Our target is archaeal elongation factor 1-beta, or possibly one domain of it: MGKVAVSFKVMPSDETKDLVAIEKGLKEDLSKNYTLGKSSIEELAFGIKVLKLIVIMGDEGGLVDSVEQRIRSFQDVGEVEVEEVSLIS

Our starting design is a helical minibinder of 94 residues: MKLTVEQRYDLIDELLDEIIENFSEEDRELFAGLSEAGLKEAMRVRTLIYLGRIARENGGVTRQDIRDALSEDGEEDFREALRAQIEARKAALQ

Backbone model:
């Protein structure tokens, strides 16, 4: 059974939200069921920040969408995008 | 009429390309320190955060909501945000 590394771009619900707190909460929640890869908070122009987070999961149909929706439902998370899905085994 | 997520992203992308293509000489000087791709990505993310709030409040976004966000007033908001960041950076160096 193969595994995939899924890269998520996580945007806050508004510019005032603390992505450090969001990162901590997401890692605590997701690590219960998934192996987590690298995460980082990246600053863009205009002082805007995004959280990049890698989640390792099985390659089952619908699982990427399920994880995306879980992240989207998290407190202070606004938009979530899947940037990349990479087979690792 | 509310847009699908794909329709939202497509329209935002189209309008941002149009804004960047129509930059004045002053705009080009203001943004000269950024790559075009980096600038567009930052503009896109700022727009998505704003429209996400509208979507949550109204149960979605319309084509007009996006056009309003990226109107001449929205374009001036990008300029003001960049000027503020530049000023903050200068103050931090002192």
């Amino acid at each position: 059974m193969g595994k995939v590394a899924v890269s998520f771009k996580v945007m806050p619900s508004d510019e005032t939200k603390d992505l450090v707190a969001i990162e901590k909460g997401l890692k605590e929640d997701l690590s219960k069921n998934y192996t987590l890869g690298k995460s980082s908070i990246e600053e863009l122009a205009f002082g805007i920040k995004v959280l990049k987070l890698i989640v390792i999961m099985g390659d089952e149909g619908g699982l990427v969408d399920s994880v995306e929706q879980r992240i989207r439902s998290f407190q202070d998370v606004g938009e979530v995008e899947v940037e990349e899905v990479s087979l690792i085994s | 009429m509310k847009l699908t997520v794909e329709q939202r992203y497509d329209l935002i992308d189209e309008l941002l390309d149009e804004i960047i293509e129509n930059f004045s000489e002053e705009d080009r000087e203001l943004f000269a320190g950024l790559s075009e791709a980096g600038l567009k990505e930052a503009m896109r993310v700022r727009t998505l955060i704003y429209l996400g709030r509208i979507a949550r409040e109204n149960g979605g976004v319309t084509r007009q909501d996006i056009r309003d966000a990226l109107s001449e007033d929205g374009e001036e908001d990008f300029r003001e945000a960049l000027r503020a960041q530049i000023e903050a950076r200068k103050a931090a160096l002192q």

Let's look at the site. On the target, a strand face presents greasy M11 and V50 beside charged K9, E79 and E81. The stretch from L44 to I48 carries F46 on a loop, and another loop holds S13, D14 and E15. The binder lays helix 3 across this surface, with helix 5 beside the target's F46 and helix 1 by its E79 and E81.

All the structures and binding effects here are computed, and only experiments could confirm them. We compare each mutant with the best design so far, and carry an edit forward only if it comes out ahead.

## Mutant 1: V5R

We begin in helix 1, where the binder's V5 has no lasting contact with the target. With arginine there, the mutant comes out ahead in the prediction, so we keep V5R. The new side chain lies against the target's R72, and the binder's Y9 now touches the target's E79. Two positive charges together would hardly explain a gain, but arginine's longer reach may add contact surface near an acidic patch.

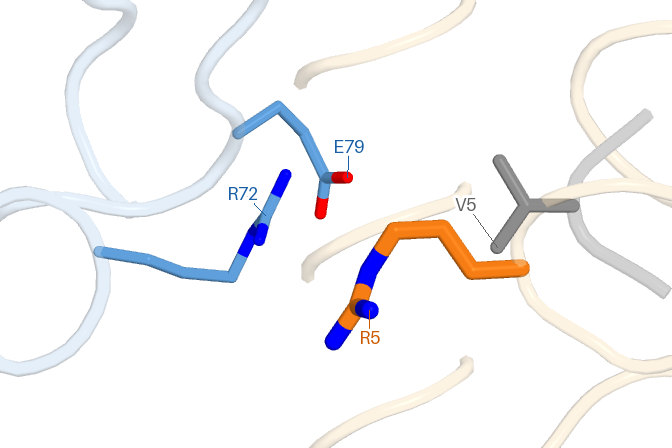
V5R beside the target's R72 and E79, with the old side chain in gray, the new one in orange and target residues in blue. Throughout, dashed lines are the polar contacts of just the one model drawn; a bond that most other predictions lack is treated as absent in the text.

## Mutant 2: A42T

The binder's A42, in helix 3, sits against the target's A45 and F46. Making it threonine leaves the prediction about level, and alanine stays. T42 keeps both partners, while the binder's F31, L39 and M43 lose touch with F46 and its R56 gains a hydrogen bond to the backbone of the target's G78. The losses and the gain may roughly cancel.

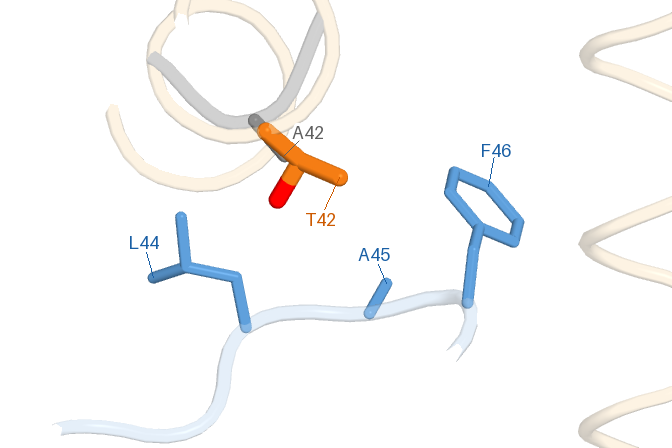
A42T with the target's L44, A45 and F46.

## Mutant 3: R46Y

Further along helix 3, the binder's R46 rests on the target's I48; its starting salt bridge to the target's E15 is absent from the current model. Tyrosine performs about the same in silico and is not kept. It also rests on I48, so one long, polar-tipped side chain can apparently stand in for another in this design.

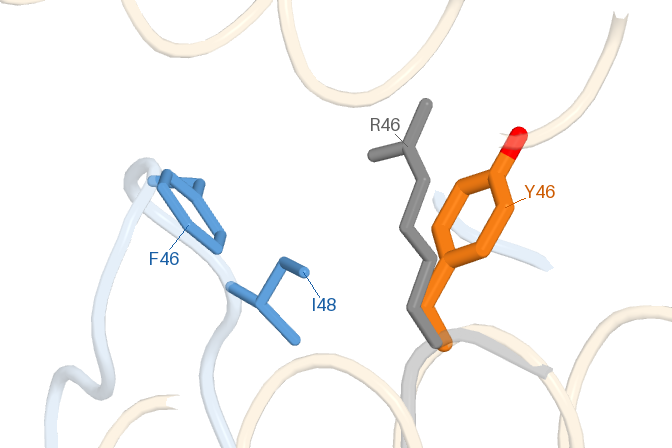
R46Y with the target's F46 and I48.

## Mutant 4: L82H

Now to helix 5, where the binder's L82, which touches the target's F46, becomes histidine. This mutant outperforms the best design so far in silico, and L82H joins V5R. Histidine still meets F46, and the binder's I49 picks up the target's E15. Perhaps this position is partly exposed, and suits a side chain that can face both an aromatic ring and water.

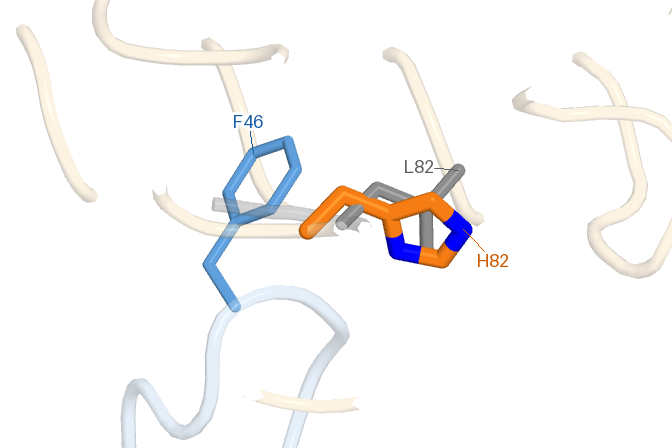
L82H next to the target's F46.

## Mutant 5: H82Q

We stay put and exchange the binder's H82, lying against the target's F46, for glutamine. The prediction is essentially a tie, so histidine remains. Q82 reaches F46 too, while contacts shift elsewhere, notably in helix 1. A ring therefore seems unnecessary, and polarity may be what both residues offer over leucine.

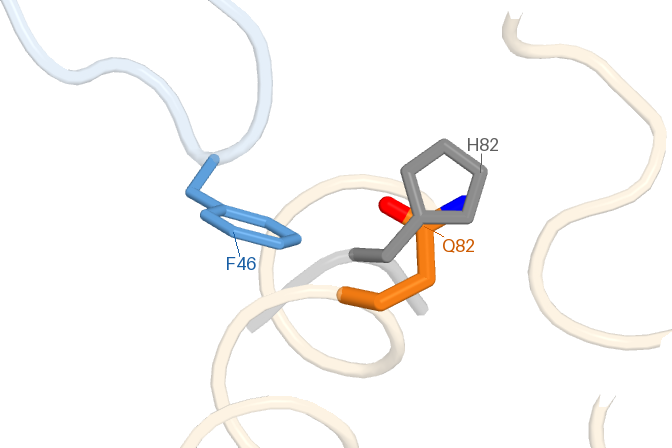
H82Q next to the target's F46.

## Mutant 6: A81R

Next door, the binder's small A81 also touches the target's F46. With arginine in its place, the mutant comes out behind in the prediction. R81 keeps that contact and even forms a salt bridge with the target's E15, though the binder's I49 loses hold of that glutamate. The added ion pair may not repay the cost of fitting a large, charged group beside F46.

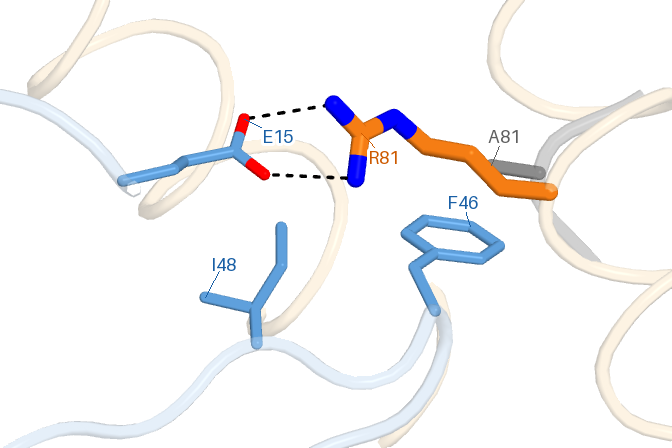
A81R among the target's E15, F46 and I48.

## Mutant 7: R56Q

In helix 3, the binder's R56 leans on the target's S13 and hydrogen-bonds to its backbone. The glutamine mutant underperforms in silico. Q56 finds no stable partner on the target. Glutamine can donate hydrogen bonds too, but it is probably too short to reach this loop.

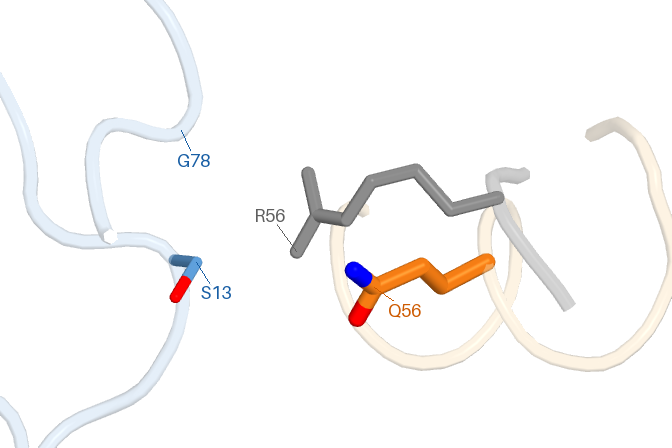
R56Q with the target's S13 and G78.

## Mutant 8: R46F

We return to the binder's R46, which in the best design so far lies against the target's I48 and E15 and forms a salt bridge with the latter. Phenylalanine puts the mutant far behind in the prediction. The new ring only grazes I48, the bridge is gone, and contacts around the target's A45 and F46 rearrange.

Why was tyrosine tolerated? Its hydroxyl may suit the acidic neighbor better, but it was also tested before L82H, in a design with no bridge to lose.

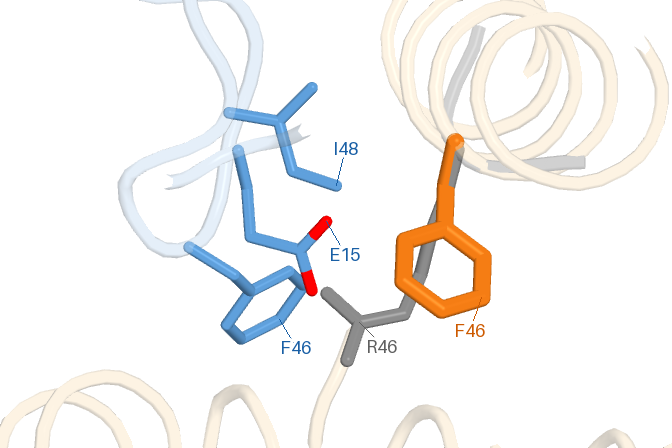
The binder's R46F edit with the target's E15, F46 and I48.

## Mutant 9: F78Y

The binder's F78, in helix 5, meets the target's F46 ring to ring. Adding a hydroxyl to make tyrosine, we see the mutant underperform in silico by a wide margin. Y78 still touches F46 and no other contacts change, so they don't explain the drop. One possibility is that the hydroxyl is buried without a hydrogen-bond partner.

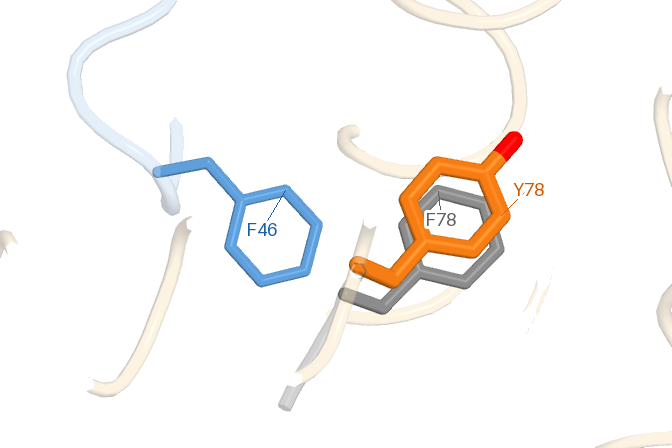
F78Y next to the target's F46.

## Mutant 10: F31V

In helix 2, the binder's F31 now only brushes the target's F46. We shrink it to valine, and the mutant comes out well behind in the prediction. V31 actually makes contact with F46, but the binder's L39 lets go of that ring, and its L34 moves over from the target's A45 to F46. The large phenylalanine may be bracing the binder residues around this loop.

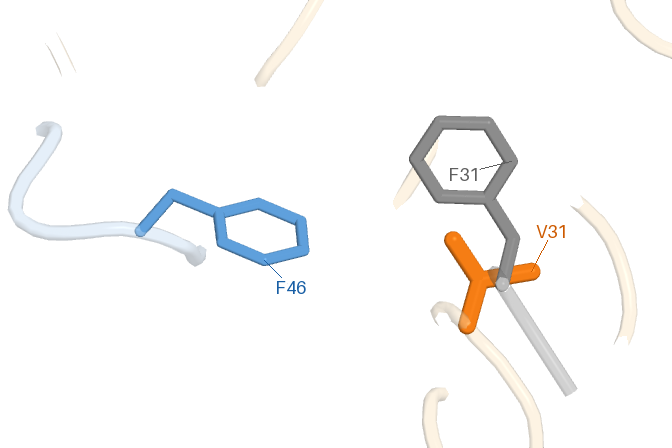
F31V next to the target's F46.

## Mutant 11: R44K

The binder's R44, in helix 3, forms a salt bridge with the target's E81 while sitting near the like-charged K9. Lysine, a conservative swap, underperforms in silico. K44 keeps the bridge and is no longer close to K9, so charge pairing doesn't account for the result. Arginine's broad tip may simply engage the glutamate better.

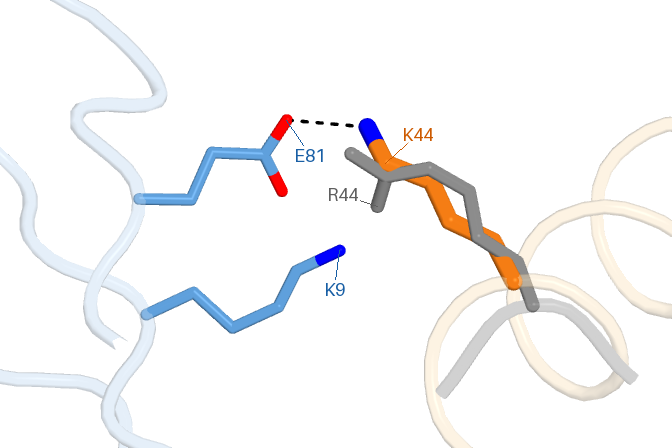
R44K with the target's K9 and E81.

## Mutant 12: R44A

Now we trim the same binder arginine to alanine, removing the charge that lies between the target's E81 and K9. In the prediction, this mutant comes out behind. A44 falls short of the target, and a new salt bridge from the binder's E41 to the target's K52, also seen with lysine, does not rescue it. Both substitutions suggest that arginine is worth having despite its positive neighbor.

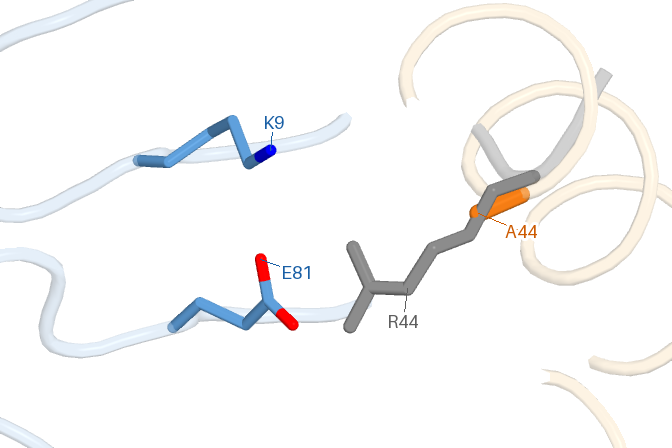
R44A with the target's K9 and E81.

## Mutant 13: M43I

The binder's M43, also in helix 3, nestles against the target's F46. Changed to isoleucine, it gives a mutant that underperforms in silico. I43 no longer reaches the target, and the binder's Q85 loses its hydrogen bond to the backbone of F46. Both side chains are greasy, so methionine's length and flexibility are the likely advantage.

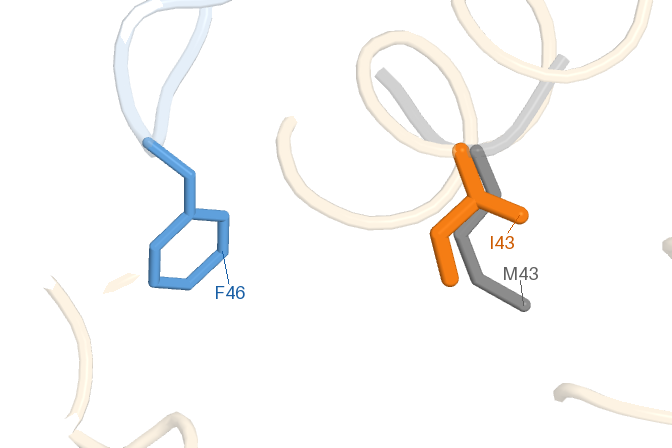
M43I next to the target's F46.

## Mutant 14: R46V

Here valine replaces the binder's R46, the partner of the target's E15 and I48. The prediction places this mutant far behind. V46 keeps the I48 contact but loses E15, and the surrounding contacts shift as they did with phenylalanine. Taken with the tyrosine result, this suggests the position wants length and a polar tip, and that hydrophobic contact alone is not enough.

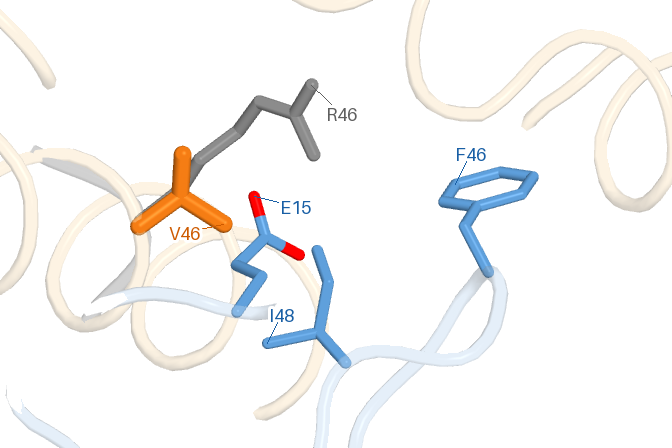
R46V with the target's E15, F46 and I48.

## Mutant 15: I49L

The binder's I49, in helix 3, fits against the target's P12, D14 and E15. We try its isomer, leucine, and the mutant underperforms heavily in silico. L49 retains only P12, and the binder's R46 loses its salt bridge to E15. Since size is unchanged, shape is the probable cause: isoleucine branches nearer the backbone, which may match this loop better.

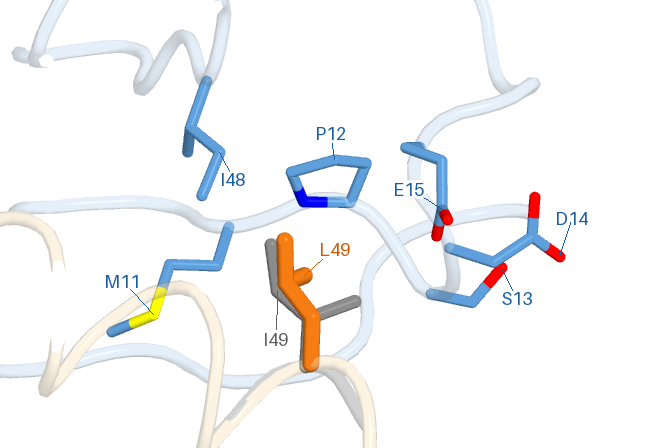
I49L with the target's M11, P12, S13, D14, E15 and I48.

## Mutant 16: L39A

Early in helix 3, the binder's L39 presses on the target's F46. Cutting it back to alanine leaves the mutant behind in the prediction. A39 is out of contact, and the binder's A42 also comes away from the target's A45 and F46. Other binder residues, including L30, make new contacts with F46, but they apparently cannot replace this wall of the pocket.

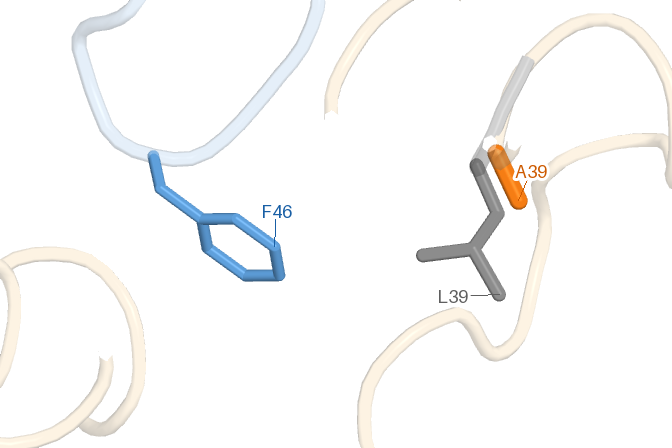
L39A next to the target's F46.

## Mutant 17: V45N

The binder's V45, in the middle of helix 3, sits among the target's M11, L44, I48 and V50. With asparagine there, the mutant comes out far behind in the prediction. N45 gains a hydrogen bond to the target's K9 and keeps M11 and L44, but loses I48 and V50. That bond probably cannot pay for placing a polar amide in a hydrophobic patch.

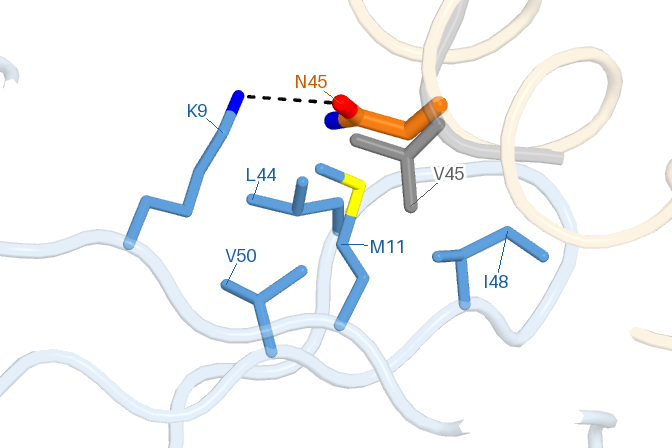
V45N with the target's K9, M11, L44, I48 and V50.

## What this target wants

The best design overall carries V5R and L82H, and its sequence is: MKLTREQRYDLIDELLDEIIENFSEEDRELFAGLSEAGLKEAMRVRTLIYLGRIARENGGVTRQDIRDALSEDGEEDFREAHRAQIEARKAALQ

It comes out far ahead of the start in the prediction, with a confidently modelled interface.

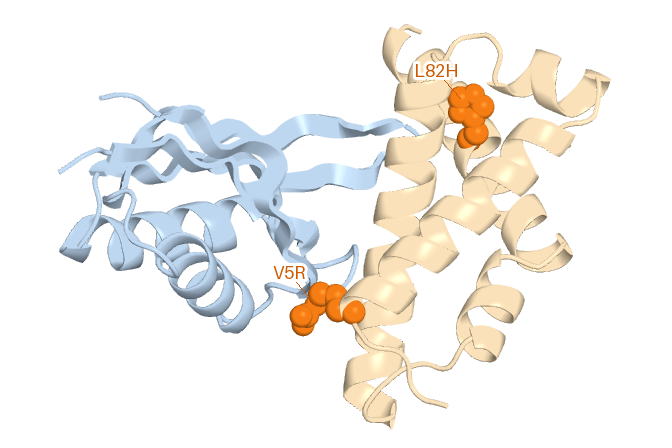
The final complex, with the target in pale blue, the binder in pale orange and the side chains that differ from the start as orange spheres.

So what do the predictions favor? First, a close-fitting pocket around the target's F46. On the binder, that means bulky L39, flexible M43, phenylalanine at 78, a small residue at 81 and polar histidine or glutamine at 82, with F31 as likely support. Position 42 accepts alanine or threonine.

Second, they favor well-shaped hydrophobic residues along helix 3: valine at 45 for the target's M11, L44, I48 and V50, and isoleucine at 49 for the loop following its P12.

Third, they favor arginines around that center. The binder's R44 pairs with the target's E81, R46 with E15, and R56 with the backbone of S13. In the final model, the binder's R5 also joins R8 in pairing with the target's E79.

The predictions argue against added polarity at binder positions 45 and 78, a large charged residue at 81, purely hydrophobic residues at 46, and shorter side chains at 31, 39, 43, 44 or 56. Even conservative swaps can lose ground here, and a new salt bridge or hydrogen bond is no guarantee of better predicted binding.